# Shaping a minibinder against Armadillo repeat containing 12

The target is Armadillo repeat containing 12, from Theria.

Target sequence: MGRSIPECLRELDIRKSVVGLATGAGALYLLYKAVRAGIQCKPPLCTTSPICIARLAIERERHGRDSGELRRLLNSLECKQDAYNRSMILHSITRCVYLLEAEASACSTDDIRLLGDMLDDDNKSVKIQALNALKAFSGIRKFRLKIQEHTIKVLELISTIWDTELHVAGLRLLNNLPLPDFVHPQLRRVMPSLMEIVQSDHILSQVQALRLMSYLAQKNDLLYDILNCQVRRHLGRGCN

Starting binder sequence: MLRESERADYYPFMSFLGFSRGQFELRARRLARIAAGGGDDDDEDDRELDEALLPFFRLWLRARR

Folding the sequences together gives this model.
Amino acid sequence: MGRSIPECLRELDIRKSVVGLATGAGALYLLYKAVRAGIQCKPPLCTTSPICIARLAIERERHGRDSGELRRLLNSLECKQDAYNRSMILHSITRCVYLLEAEASACSTDDIRLLGDMLDDDNKSVKIQALNALKAFSGIRKFRLKIQEHTIKVLELISTIWDTELHVAGLRLLNNLPLPDFVHPQLRRVMPSLMEIVQSDHILSQVQALRLMSYLAQKNDLLYDILNCQVRRHLGRGCN
Amino acid sequence: MLRESERADYYPFMSFLGFSRGQFELRARRLARIAAGGGDDDDEDDRELDEALLPFFRLWLRARR
């Protein structure tokens, strides 16, 4: 909230007063504002003005305890955004959930549904950040059942998209959820992909896959499937 | 911790998982170093991996009997 934008946007406020020429000027203003914010805020935070950097740091400290930041981020996610902005907003939501537990607990199941819908986004980074946001919320008991509704989709993502960051994010989420019987058929279908992840050279995803398999091995109806699982070397696809 | 009596079955377990020869040897050496009282393990990722492997290994071992 206000981390890097308010001081950079004062110039845009002046331009609002000039907008009276055209009724379509609102769309032009929003486009201009987005372009100015992207140009002025990305590079200048580190290089342009020590005073601007200091102001943003002070505002971040003051607003780091702002109980409204999470709600504003969730609301902005409902607005039209390109994929880059969606992924950055989701990343910020994740941080807020970890830092603002009371505000996160006040969210609704509709907010969880919104995050779950982001798993269907075409952009891989949006999918990854949605998984991270859902994982952050999964630490709050009242949302666990709602998040569980997306488990089958998460398993599909892990088995169909061969990306280590996505695997870590999805498996971290799964390891934080109850996995009831209705998920077991999909878990069986994903087991070859889990074994393939275990055989990878990426330690973080290996750890998460092993944790999941250990939990599943404690369930009698899944243990046999795990013991007989064989992994075939096929790019991006589970075997059997 | 991996017990001495469990070491003989650890290789079949790592083979079941399909770990590379290099990964298997790295894990075995690390566990042997720890069992000999060498507690100087700074690598958080390797510790987490060994901690994830042992519970699964023991479930796998018990199920094979």

All structures and effects on binding described here are computed predictions, not measurements.

## The binder's third helix and the target's Ile203

Trial 1 puts isoleucine in place of the binder's Asp45, and the design ranks lower than the starting baseline. Aspartate rests against the target's Ile203. A hydrophobic replacement looks like a natural partner, but the variant has no reliable pose to explain the drop.

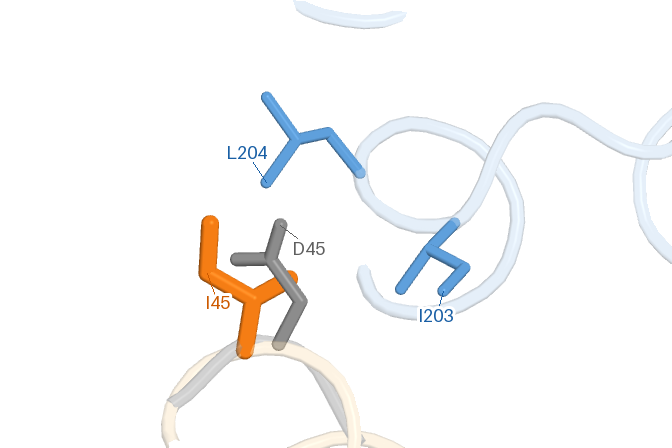
Isoleucine (orange) in place of Asp45 (gray), overlaid on the earlier pose, with target Ile203 and Leu204 (blue). Each close-up shows one of several predicted models, with close polar atoms joined by dashes; the discussion ignores those that don't recur across predictions.

Trial 2, tyrosine in place of Asp45, also ranks lower and cannot be placed with confidence. Both swaps remove a charge and add bulk, so a small polar residue may suit this spot. Asp45 stays.

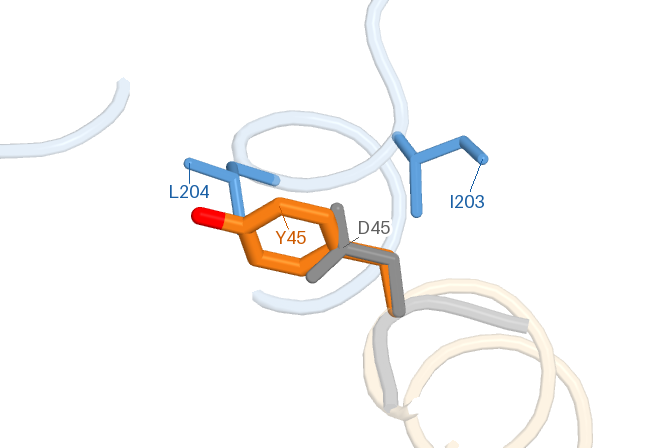
Tyrosine in place of Asp45, overlaid on the earlier pose, with target Ile203 and Leu204.

## The hydrophobic surface around the target's Leu210

With phenylalanine in place of Leu17 and valine in place of Phe56, trial 3 ranks about level, and the baseline stands. Position 17 keeps the target's Met195 but loses Val198. Phe56 spans the target's Leu210, Met213, Ser214, Ala217 and Ile226, whereas valine reaches only Leu210. The swaps may offset each other.

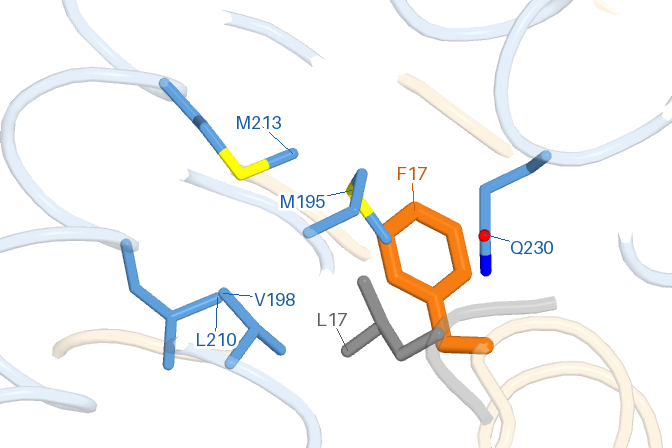
Phenylalanine in place of Leu17, with target Met195, Val198 and Met213.

Trial 4 pairs leucine in place of Phe56 with valine in place of Leu59 and ranks higher, becoming the baseline. Leu56 touches just the target's Met213, while position 59 keeps Ala217 and gives up Ser214 and Gln218. Smaller hydrophobic side chains may let the third helix settle more comfortably, though this trial cannot divide the credit.

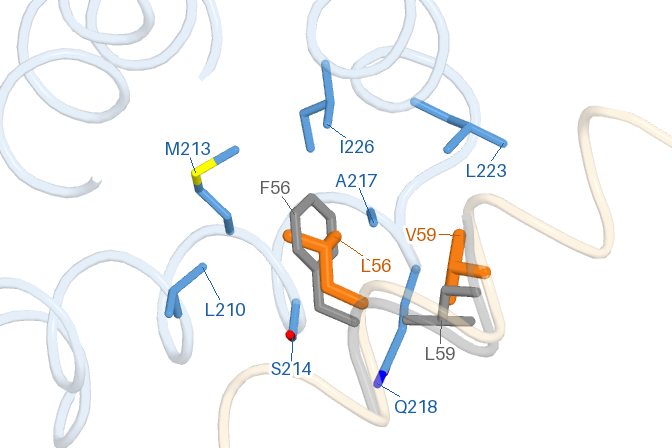
Leucine in place of Phe56 and valine in place of Leu59, with target Met213, Ser214 and Ala217.

Isoleucine in place of Ala52 and phenylalanine in place of Leu53 send trial 5 far lower. Both original residues meet the target's Leu210, and Ala52 also meets Val207. No dependable pose emerges, perhaps because the extra bulk crowds a close fit. Neither swap is kept.

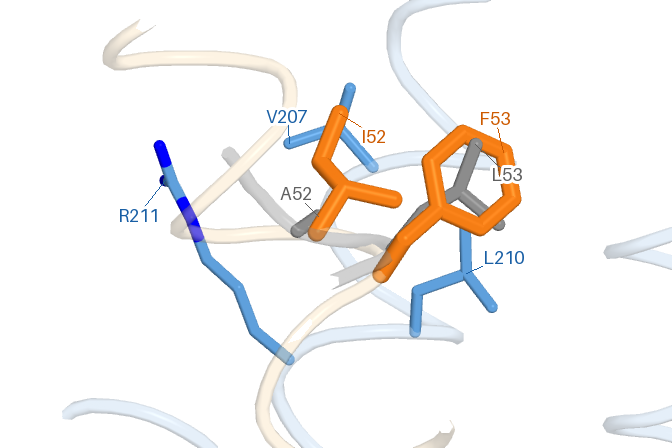
Isoleucine in place of Ala52 and phenylalanine in place of Leu53, overlaid on the earlier pose, with target Val207 and Leu210.

Trial 6, leucine in place of Phe16 on the first helix, ranks lower and is dropped. Leucine retains the ring's contact with the target's Leu227 and adds Gln230 and Val231, but the binder shifts. The flat ring may hold a better overall orientation.

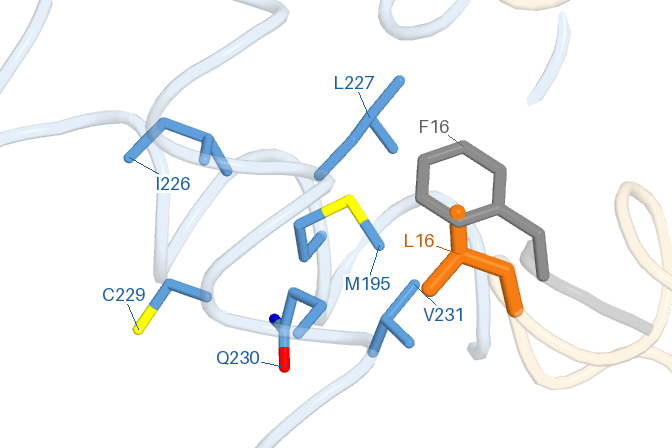
Leucine in place of Phe16, with target Leu227, Gln230 and Val231.

Trial 7 combines isoleucine in place of Leu53 with threonine in place of Leu56 and ranks far lower. The leucines, which stay, lie against the target's Leu210 and Met213; the variant's placement is uncertain. Both replacements branch near the backbone, which can disturb helical packing, and threonine brings a hydroxyl to a greasy surface.

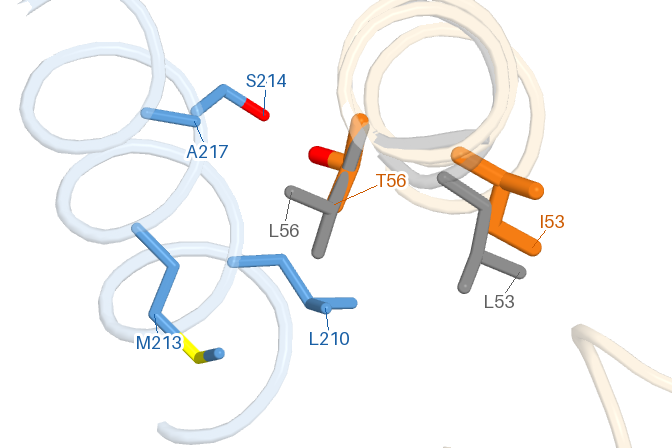
Isoleucine in place of Leu53 and threonine in place of Leu56, overlaid on the earlier pose, with target Leu210 and Met213.

## Around the target's Val198 to Asp201

Glutamate in place of Gln23, on the second helix, ranks lower in trial 8. Glutamine has no consistent partner in the baseline, but glutamate brings a negative charge near the target's Asp201. Repulsion is the likely cost, and Gln23 remains.

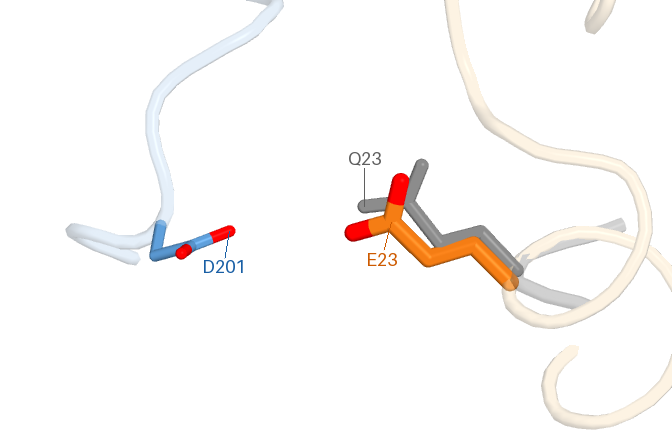
Glutamate in place of Gln23, with target Asp201 and the old binder overlaid on the new pose.

Trial 9 puts tryptophan in place of Gly18 and tyrosine in place of Glu48, and ranks far lower. The loop glycine only grazes the target's Gln199, while Glu48 leans on Val207. Without a trustworthy pose, neither swap can be singled out, and both are dropped.

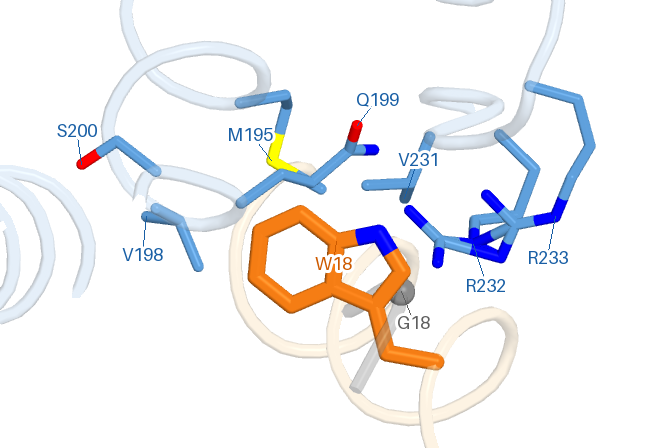
Tryptophan in place of Gly18, overlaid on the earlier pose, with target Val198 and Gln199.

Trial 10, tryptophan in place of Gly18 with leucine in place of Phe19, also ranks far lower, leaving the baseline intact. Phe19 covers the target's Val198, and the variant again lacks a clear pose. The shared tryptophan suggests that the loop needs glycine's smallness or flexibility, although that swap is never tested alone.

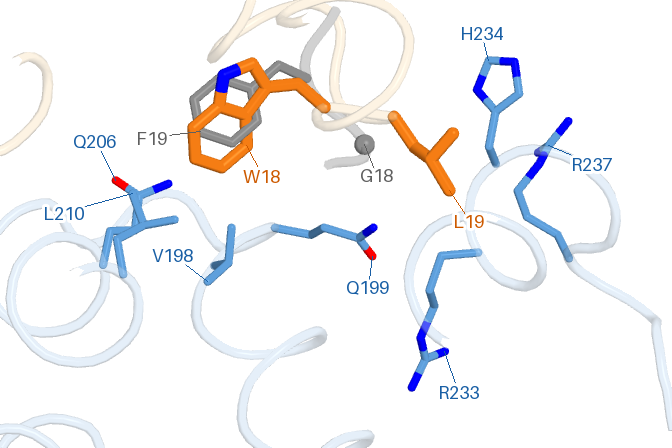
Tryptophan in place of Gly18 and leucine in place of Phe19, with target Val198 and Gln199.

## Along the third helix and across to the first

Leucine in place of Val59 leaves the ranking essentially unchanged in trial 11. Both side chains touch the target's Ala217, so the added length finds no new partner. The baseline keeps valine.

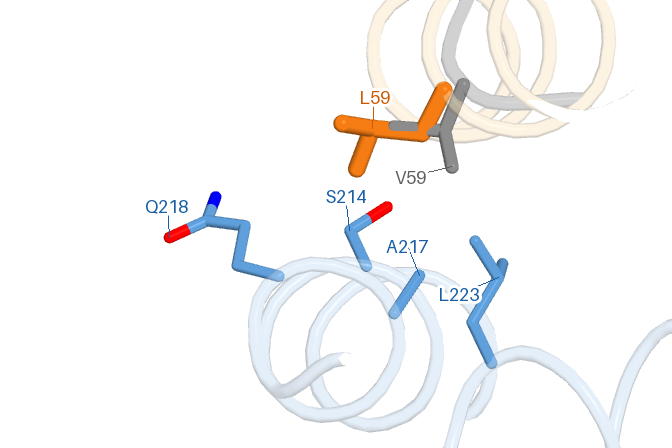
Leucine in place of Val59, with target Ser214, Ala217 and Gln218.

Trial 12, alanine in place of Asp46, ranks lower and is set aside. Aspartate merely brushes the target's Ile203, and alanine makes no lasting contact, yet the pose moves. Asp46 may help position the helix indirectly.

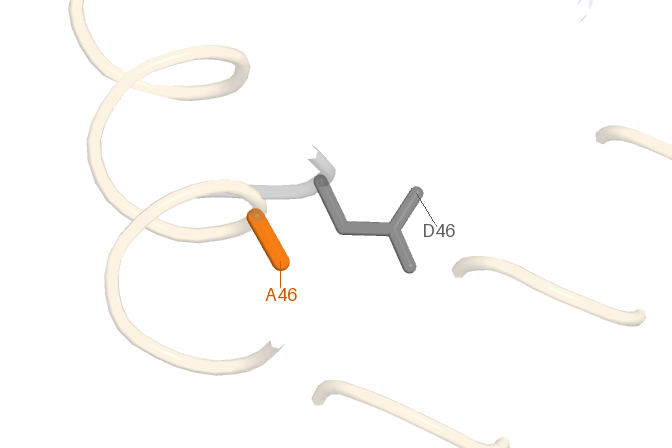
Alanine in place of Asp46, with the old binder overlaid on the new pose.

With arginine in place of Leu17 and tyrosine in place of Ala63, trial 13 ranks far lower. In the baseline, which stands, these positions meet the target's Val198 and Leu227 respectively. The variant has no reliable pose; a charge against hydrophobic surface or an oversized ring could be responsible.

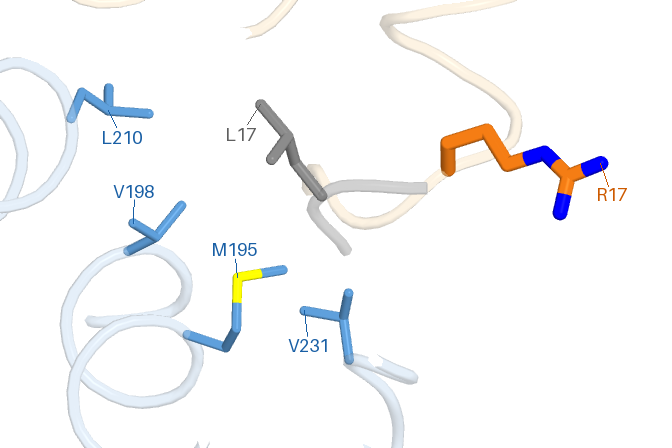
Arginine in place of Leu17, overlaid on the earlier pose, with target Met195 and Val198.

Trial 14 brings leucine in place of Glu48 and phenylalanine in place of Leu49, and ranks far lower. Both original residues press on the target's Val207, and both stay. The new pose is uncertain, but losing a negative charge near the target's Arg211 or crowding Val207 could explain the fall.

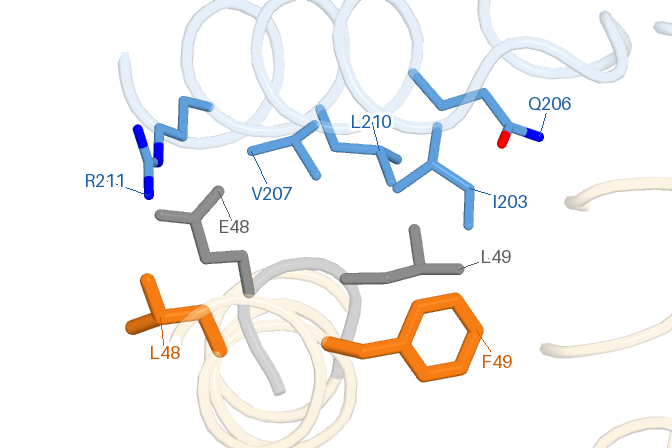
Leucine in place of Glu48 and phenylalanine in place of Leu49, overlaid on the earlier pose, with target Val207 and Arg211.

Isoleucine in place of Val59 ranks higher in trial 15 and joins the baseline. Contact with the target's Ala217 persists, and the binder's Leu49 gains the target's Ile203. Since leucine brings no gain at position 59, the benefit probably comes from shape: isoleucine combines valine's early branch with an extra carbon.

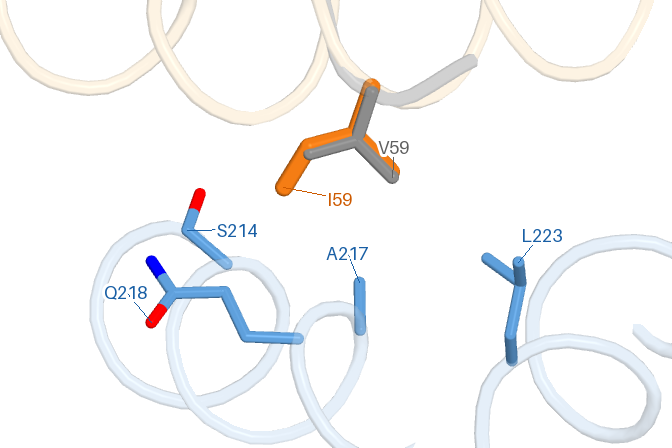
Isoleucine in place of Val59, with target Ser214, Ala217 and Gln218.

Trial 16 puts phenylalanine back in place of Leu56 and ranks lower. In this baseline leucine touches the target's Met213 and Ser214, with a backbone hydrogen bond to the serine. Phenylalanine keeps the serine interactions but trades Met213 for Ala217 and Ile226. Leucine stays, apparently the better fit despite its shorter reach.

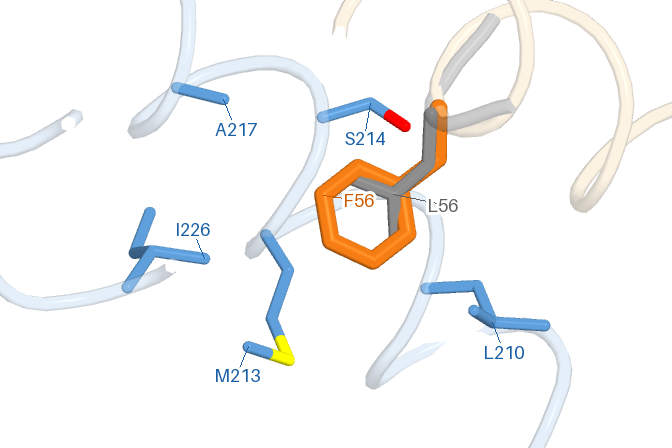
Phenylalanine in place of Leu56, with target Met213, Ser214, Ala217 and Ile226.

With phenylalanine in place of Leu17 and aspartate in place of Pro55, trial 17 ranks higher and becomes the baseline. Position 17 exchanges the target's Val198 for Met195 and Met213, whose flexible side chains suit an aromatic ring, and keeps its backbone hydrogen bond to Gln199. Position 55 only skims the target's Ser214 either way, but removing proline may relax the helix. Either swap, or both, could supply the gain.

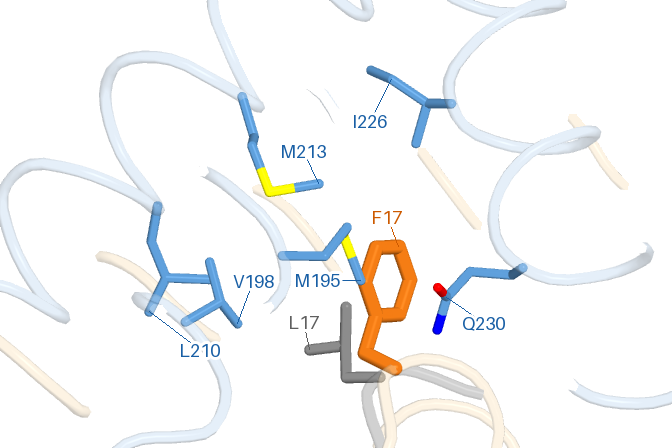
Phenylalanine in place of Leu17, with target Met195, Val198 and Met213.

## The whole interface

The best design comes from trial 17 and ranks far higher than the start, with a confidently predicted interface. It carries forward Phe17, Asp55, Leu56 and Ile59.

Final binder sequence: MLRESERADYYPFMSFFGFSRGQFELRARRLARIAAGGGDDDDEDDRELDEALLDLFRIWLRARR

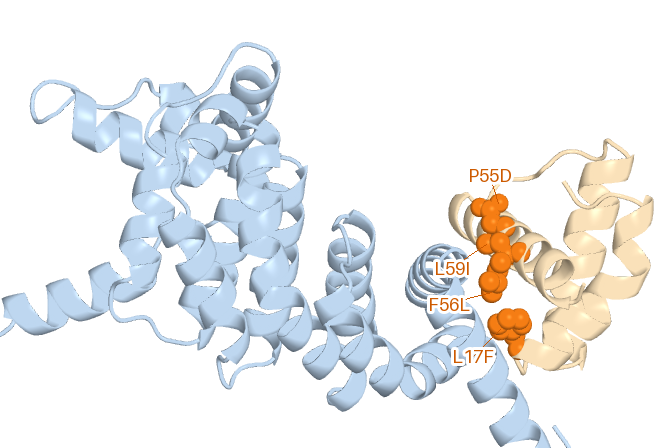
The final complex, with the target pale blue, the binder pale orange and side chains that differ from the start as orange spheres.

The predictions favor aromatic residues on the binder's first helix and loop: Phe16 against the target's Leu227 and Gln230, Phe17 against Met195 and Met213, and Phe19 against Val198. Along the third helix they favor aliphatic side chains: Leu49 on the target's Ile203 and Val207, Ala52 and Leu53 on Leu210, Leu56 on Met213, Ile59 on Ala217 and Ala63 on Leu223. Single swaps support the choices at 16, 56 and 59 most directly.

Around this core, the predictions favor keeping polar residues. In the final model, the binder's Glu48 forms a salt bridge with the target's Arg211, and Gln23 hydrogen-bonds to the backbone of the target's Ser200. The rankings argue against replacing the binder's Asp45 or Asp46 with hydrophobic residues, and against a negative charge near the target's Asp201. Less certainly, because the evidence comes from paired swaps, they discourage a charge at binder position 17 and extra bulk at 18, 49, 52, 53 and 63.